A lysine in a helical stretch of the target, a bacterial YtxH domain-containing protein, lies where all the binding loops of the starting nanobody converge. The nanobody is a 122-residue VHH, numbered sequentially along its chain rather than by an antibody scheme. None of these designs has been made or assayed, so structures and outcomes alike are computed predictions.

Target sequence: MSTLDAYKDKLKAKYDQFTAQVREAGADARIESNSKYSDFQDKKNDFETAWNDFLNSSEDKGEEMKARAEAKYKEMEAKWHEMKSEM

Starting nanobody: QVQLVESGGGSVQPGGSLRLSCVVSGYTFSILAMGWFRQVPGKGLEWVSGISSNGRNTYYADSVKGRFTISQDNAKNTVYLQMNSLKPEDTAMYYCAAGYFLSRFPSTYQYWGKGTQVTVSS

A model of the two together, with the target as the first chain:
């Protein structure tokens, strides 16, 4: 397994973990009235873009796309925790 | 439970227009990313278009770019696909799909509608 393939698996595992939290929270309509919700959605959108770029990347661009996706994931995760702390 | 219900399909002549709707119930709509897929019998699913959960980013397959427009209305829990300049090759069953992150890959979508038929013929 290449180093890039190992990183794709690791990031996928984080993605799946985070998705489970989002699934649970989205069943509660009060999430939309949280003051941090719009900021979270913006960072979620940024991560979605970077993640899809990484999944479709060639090996010669994979490290760049991985680094971008990881940075956006951290930003999204930070906004998620800010929002959840107010719920 | 989450339900996705498509509508707006039908038969049109080449060059015509249709607007598909997909109404989502049973979940917080604004957190869902939405996509449209289509399928011709005997062939696999083809990604058509996607919209991010906050509605700001829209994406299209090359085959529909410039002719189709995806949009959403959070107040109505609805995503739309405006299809202009329709061609016979656009004939397919159209499905809306919902997931937690935007993707062109069908396996990432958790919820699917039953589809609405679009037929373009002279």
């Amino acid at each position: 397994m290449s180093t890039l393939d190992a990183y794709k698996d690791k990031l996928k595992a984080k993605y799946d973990q985070f998705t489970a939290q989002v699934r649970e929270a989205g069943a509660d309509a009060r999430i939309e009235s949280n003051s941090k919700y719009s900021d979270f959605q913006d960072k979620k959108n940024d991560f979605e873009t970077a993640w899809n770029d990484f999944l479709n990347s060639s090996e010669d661009k994979g490290e760049e796309m991985k680094a971008r996706a990881e940075a956006k994931y951290k930003e999204m995760e930070a906004k998620w925790h800010e929002m959840k702390s107010e719920m | 439970q989450v339900q996705l219900v498509e509508s707006g399909g039908g038969s049109v002549q080449p060059g015509g227009s249709l607007r598909l709707s997909c109404v989502v119930s049973g979940y917080t709509f604004s957190i869902l990313a939405m996509g449209w897929f289509r399928q011709v019998p005997g062939k696999g699913l083809e990604w058509v278009s996607g919209i991010s959960s906050n509605g700001r980013n829209t994406y299209y397959a090359d085959s529909v770019k410039g002719r189709f427009t995806i949009s959403q209305d959070n107040a109505k829990n609805t995503v739309y696909l405006q299809m202009n300049s329709l061609k016979p090759e656009d004939t397919a069953m159209y499905y809306c799909a919902a997931g937690y992150f935007l993707s062109r890959f069908p396996s990432t979508y958790q919820y699917w509608g039953k589809g609405t038929q679009v037929t373009v013929s002279s």

That lysine, K44, hydrogen-bonds to the binder's S53 in CDR2 and to the backbones of I31 in CDR1 and Y100 in CDR3. Around it, CDR1 spans the target's V22 to Q41, CDR2 faces D42, N45 and T49, and CDR3 reaches from Y15 to N52. Each mutant is compared with the parent, meaning the best design so far, and replacements always refer to the binder.

The mutant carrying N57F and R104K is predicted to have lower affinity. In the parent, N57 hydrogen-bonds to the target's N45, while CDR3 residue R104 only grazes N52 and N56. Phenylalanine cannot make that bond, a plausible cost, but the mutant yields no reliable model and neither replacement is tested alone.

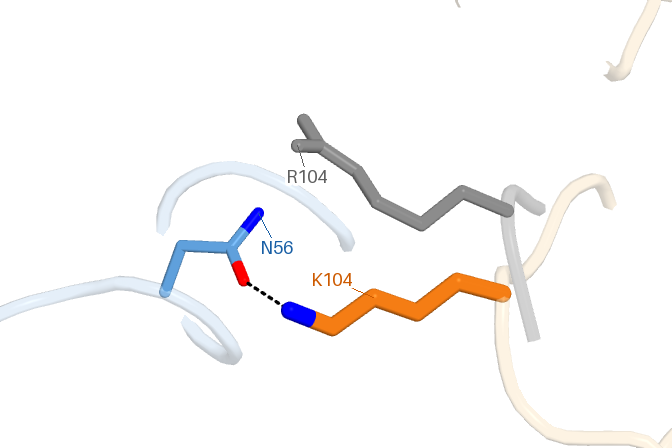
R104K beside the target's N56, with the old side chain in gray, the new one in orange and target residues in blue. Throughout, dashed lines are the polar contacts of just the one model drawn; the discussion ignores those that don't recur across predictions.

N54R weakens the modelled interaction. This CDR2 asparagine hydrogen-bonds to the target's D42 and rests against N45. Arginine might seem a natural partner for an aspartate, yet the mutant cannot be placed with confidence. Its side chain may be too long for the space.

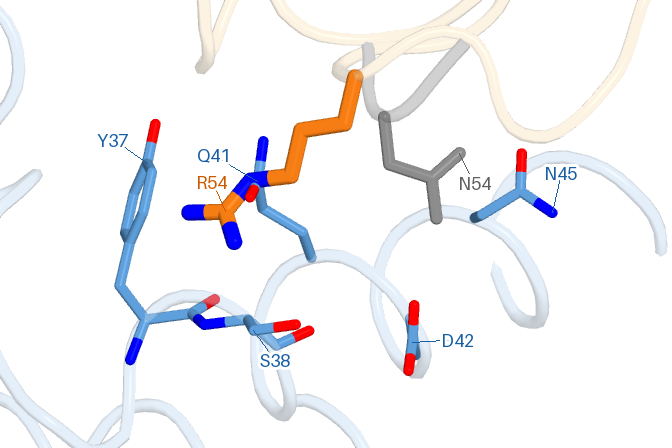
N54R laid onto the parent's pose, near the target's Q41, D42 and N45.

N54D together with Y100F is predicted to be tolerated, and the parent stays. D54 still rests on the target's N45, although the bond to D42 gives way to a close approach of like charges. F100 keeps the tyrosine's packing on T19, V22 and R23 and its backbone bond to K44, suggesting that the hydroxyl is dispensable. Elsewhere, binder Y59 gains packing on N52, and binder Y27 loses its bond to the V22 backbone.

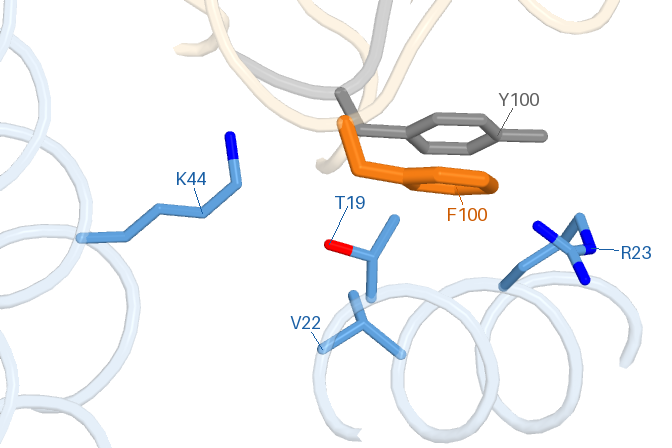
Y100F among the target's T19, V22, R23 and K44.

I31L leaves predicted affinity about the same and is not retained. Isoleucine packs on the target's V22, whereas leucine also reaches Y37 and K44, keeping the backbone bond to K44 but not the one to Y37. The wider packing may be offset by losses elsewhere, as binder Y59 no longer bonds to T49, nor the L102 backbone to E48 and N52.

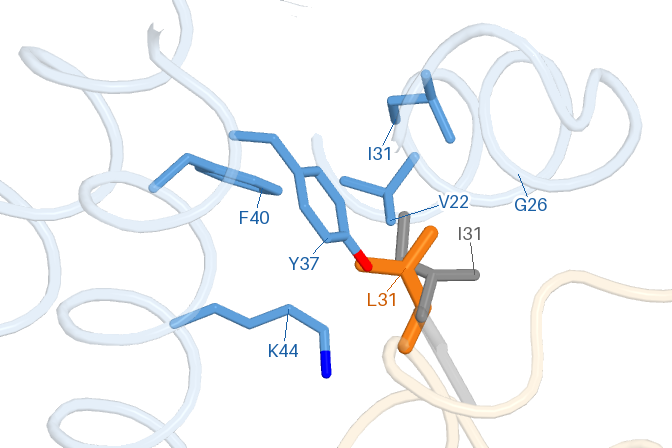
I31L with the target's V22, Y37, F40 and K44.

F101K is predicted to be severely damaging. The CDR3 phenylalanine nestles among the target's Y15, F18, T19, K44, F47, E48 and M76. Lysine would exchange a broad ring for a flexible, charged chain in largely nonpolar surroundings, which probably explains why no dependable complex emerges.

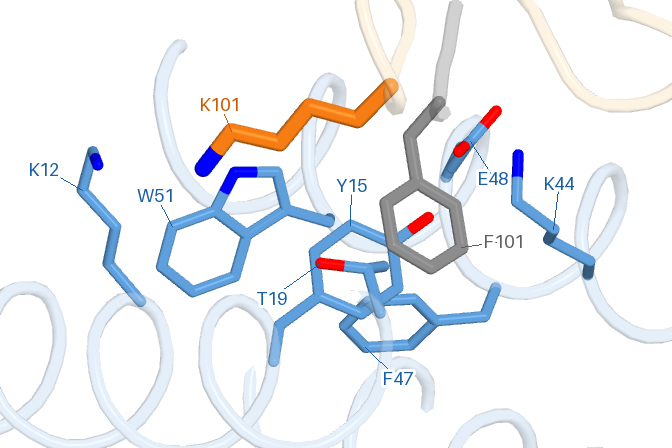
F101K near the target's Y15, T19, K44 and F47.

With S30N, the modelled interaction becomes much weaker. The CDR1 serine hydrogen-bonds to the target's E32 and Y37, and its backbone to Q41. Asparagine is also polar, but its longer side chain may not fit the same geometry, and the binding mode becomes uncertain.

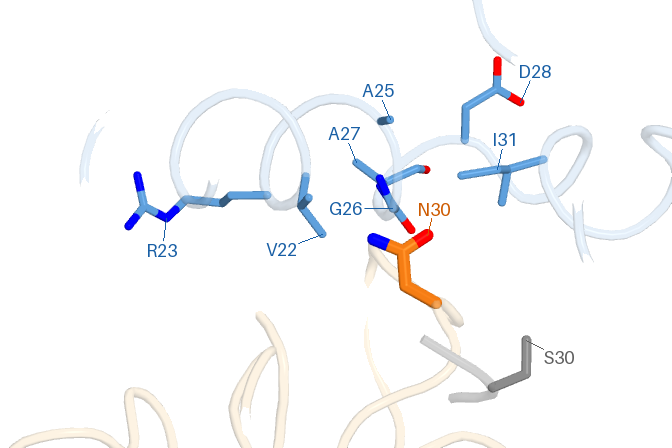
S30N laid onto the parent's pose, with the target's V22, R23, G26 and A27.

S30F is far inferior by the score and gives no trustworthy model. A phenyl ring cannot replace the serine's bonds to the target's E32 and Y37, and it presumably crowds them as well.

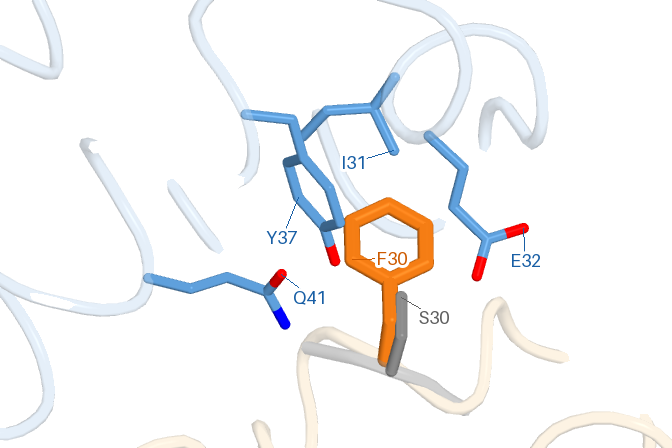
S30F laid onto the parent's pose, beside the target's E32, Y37 and Q41.

Y100M is predicted to be advantageous, and this mutant becomes the parent. Methionine preserves the packing on the target's T19, V22 and R23 and the backbone bond to K44, while binder Y27 loses its bond to the V22 backbone. A flexible nonpolar chain may settle on this helix more comfortably than a ring, though the contacts themselves do not explain the gain.

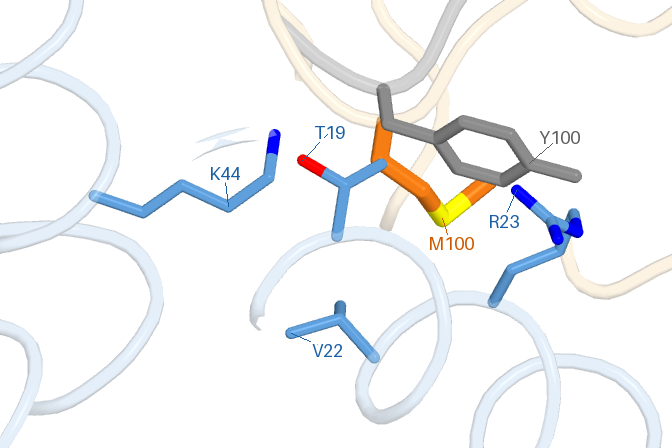
Y100M against the target's T19, V22, R23 and K44.

For S30D, predicted affinity is much lower, and no convincing arrangement is found. Aspartate would put a negative charge beside the target's E32, where serine offers a hydrogen bond. Since uncharged asparagine and phenylalanine also fare badly, the common cause is more likely the loss of a small, well-placed hydroxyl.

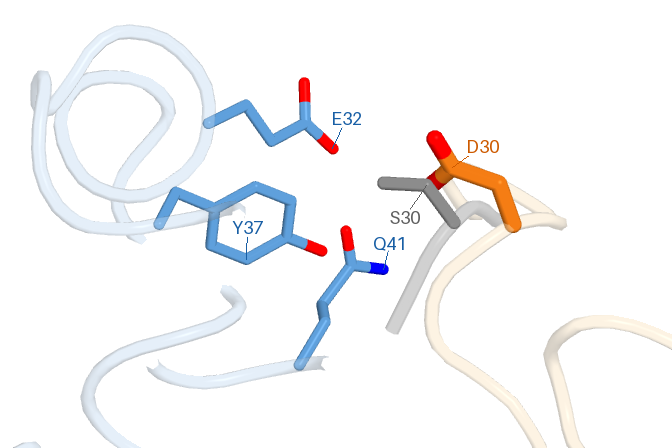
S30D with the target's E32, Y37 and Q41.

I31E greatly weakens the modelled interaction, leaving the nanobody's position unresolved. The isoleucine lies against the target's V22, and a carboxylate pressed onto that nonpolar side chain would probably be costly, even with K44 nearby.

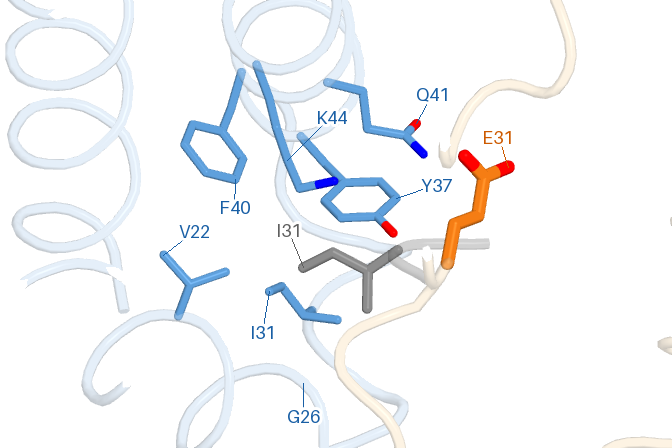
I31E laid onto the parent's pose, among the target's V22, Y37, F40 and K44.

The pair S53Y and T108G is predicted to be highly damaging. S53 hydrogen-bonds to the target's K44, whereas T108 in CDR3 merely brushes K12. A bulky tyrosine may obstruct CDR2, and glycine may loosen CDR3, but no reliable structure is obtained and the effects cannot be separated.

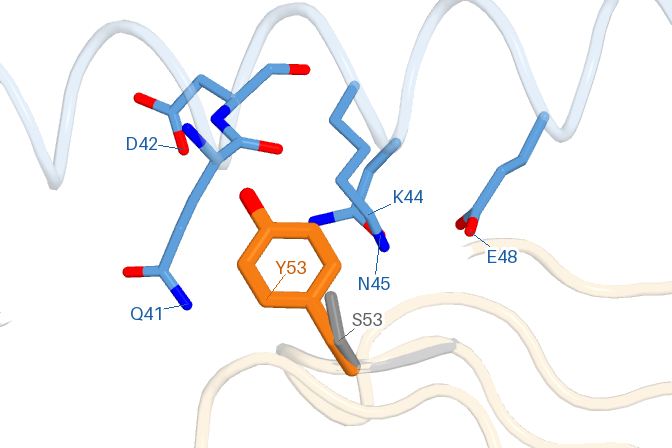
S53Y laid onto the parent's pose, near the target's K44, N45 and E48.

F101K, now in the parent carrying M100, is far inferior by the score. As before, no credible complex forms once the ring is withdrawn from the target's Y15, F47 and their neighbours, which supports a need for aromatic packing here.

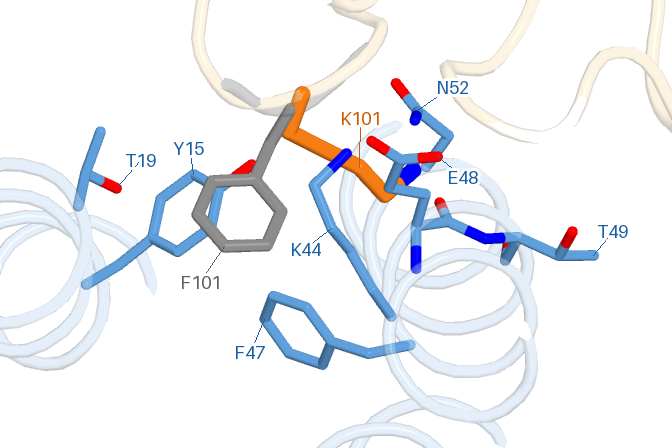
F101K laid onto the parent's pose, with the target's Y15, K44, F47 and E48.

I31L, combined with M100, raises predicted affinity and is carried forward. Leucine packs on the target's K44 as well as V22, and this time the backbone bonds to both Y37 and K44 survive, with no losses elsewhere. Residues 31 and 100 of the binder both touch V22 and K44, so methionine may help accommodate a replacement that was neutral alongside tyrosine.

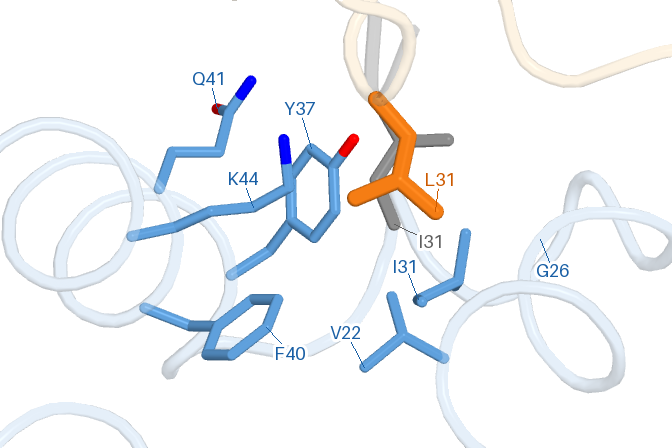
I31L with the target's V22, Y37, Q41 and K44.

T28S with S53A makes the modelled interaction far weaker. In CDR1, S28 keeps the threonine's bonds to the backbone of the target's G26, but loses its packing on the target's I31. A53 cannot hydrogen-bond to K44 and hardly reaches it. Binder L31 gains packing on F40 and R56 a salt bridge with D42, evidently without compensating. Either the missing methyl or the missing hydroxyl, or both, could be responsible.

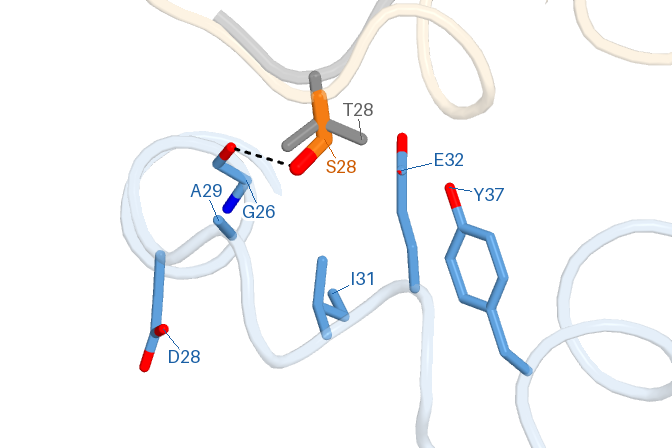
T28S near the target's G26, I31 and E32.

S103T is predicted to be tolerated, and the parent is unchanged. This CDR3 serine only skims the target's N52, and threonine adds an equally faint contact with W51. The extra methyl seems too peripheral to matter.

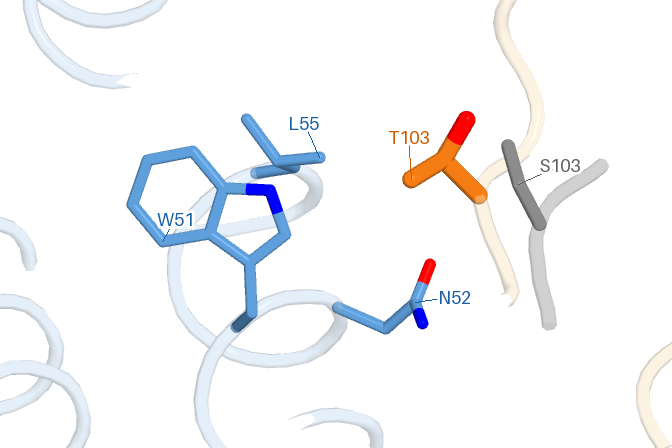
S103T beside the target's W51, N52 and L55.

Predicted affinity falls with L102K. The CDR3 leucine packs on the target's E48, and its backbone bonds to E48 and N52. Lysine forms no salt bridge with the glutamate, and instead bonds to and rests on N52. The new side-chain bond apparently does not repay the lost packing and backbone bonds.

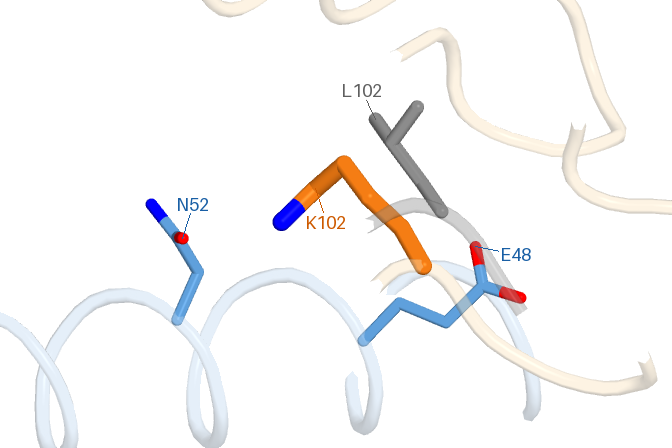
L102K with the target's E48 and N52.

F101Y together with T108Y is far superior by the score, and both replacements are kept. Y101 still packs on the target's T19 and F47, but trades Y15, F18, K44, E48 and M76 for K12 and W51, and gains hydrogen bonds to D16 and T19. Y108 packs on K12, W51 and L55, where threonine had no persistent contact in the parent. The rings appear to extend the interface around W51, although neither can be credited alone.

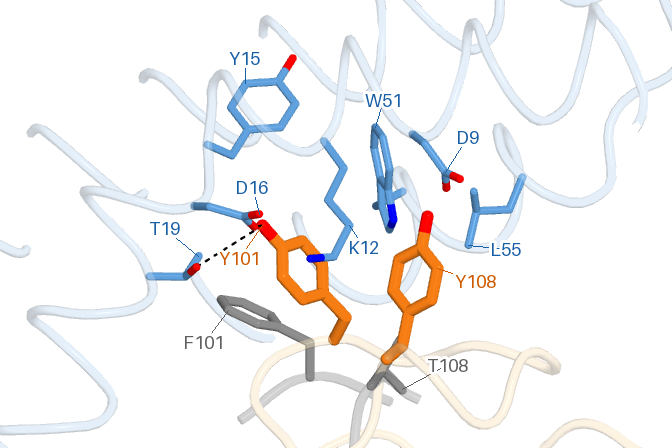
F101Y and T108Y among the target's K12, D16, T19, W51 and L55.

This mutant is the best design overall. It carries I31L, Y100M, F101Y and T108Y, has a confidently modelled interface, and is predicted to bind far more strongly than the starting nanobody.

Final nanobody: QVQLVESGGGSVQPGGSLRLSCVVSGYTFSLLAMGWFRQVPGKGLEWVSGISSNGRNTYYADSVKGRFTISQDNAKNTVYLQMNSLKPEDTAMYYCAAGMYLSRFPSYYQYWGKGTQVTVSS

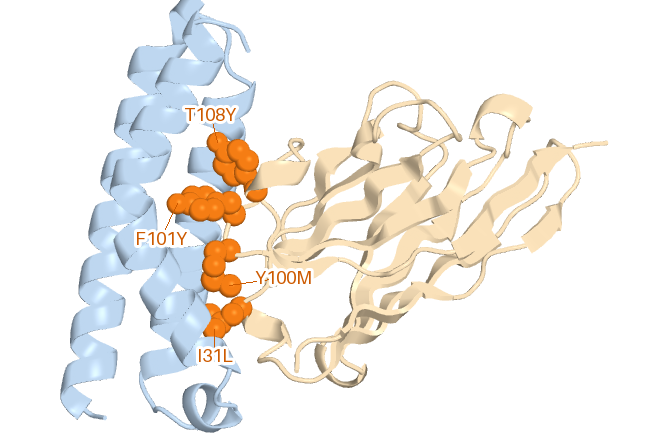
The final complex, with the target in pale blue, the binder in pale orange and the side chains that differ from the start as orange spheres.

Against this target, the predictions favor nonpolar and aromatic packing flanked by small hydrogen-bonding residues. In CDR3, they favor an aromatic ring at binder position 101, with tyrosines at 101 and 108 jointly giving the largest gain around the target's K12 and W51. Methionine at 100 and leucine at 31 suit the surface around the target's V22, while leucine at 102 covers E48. Serine is preferred at 30, facing the target's E32 and Y37. The binder's T28 and S53 are best kept, and so is N57 opposite the target's N45, though that evidence comes only from paired replacements.

The predictions disfavor larger side chains at binder position 30, glutamate at 31, arginine at 54, and lysine at 101 or 102. Although the site is rich in charged residues, placing an opposite charge near one of them brings no predicted benefit in these mutants.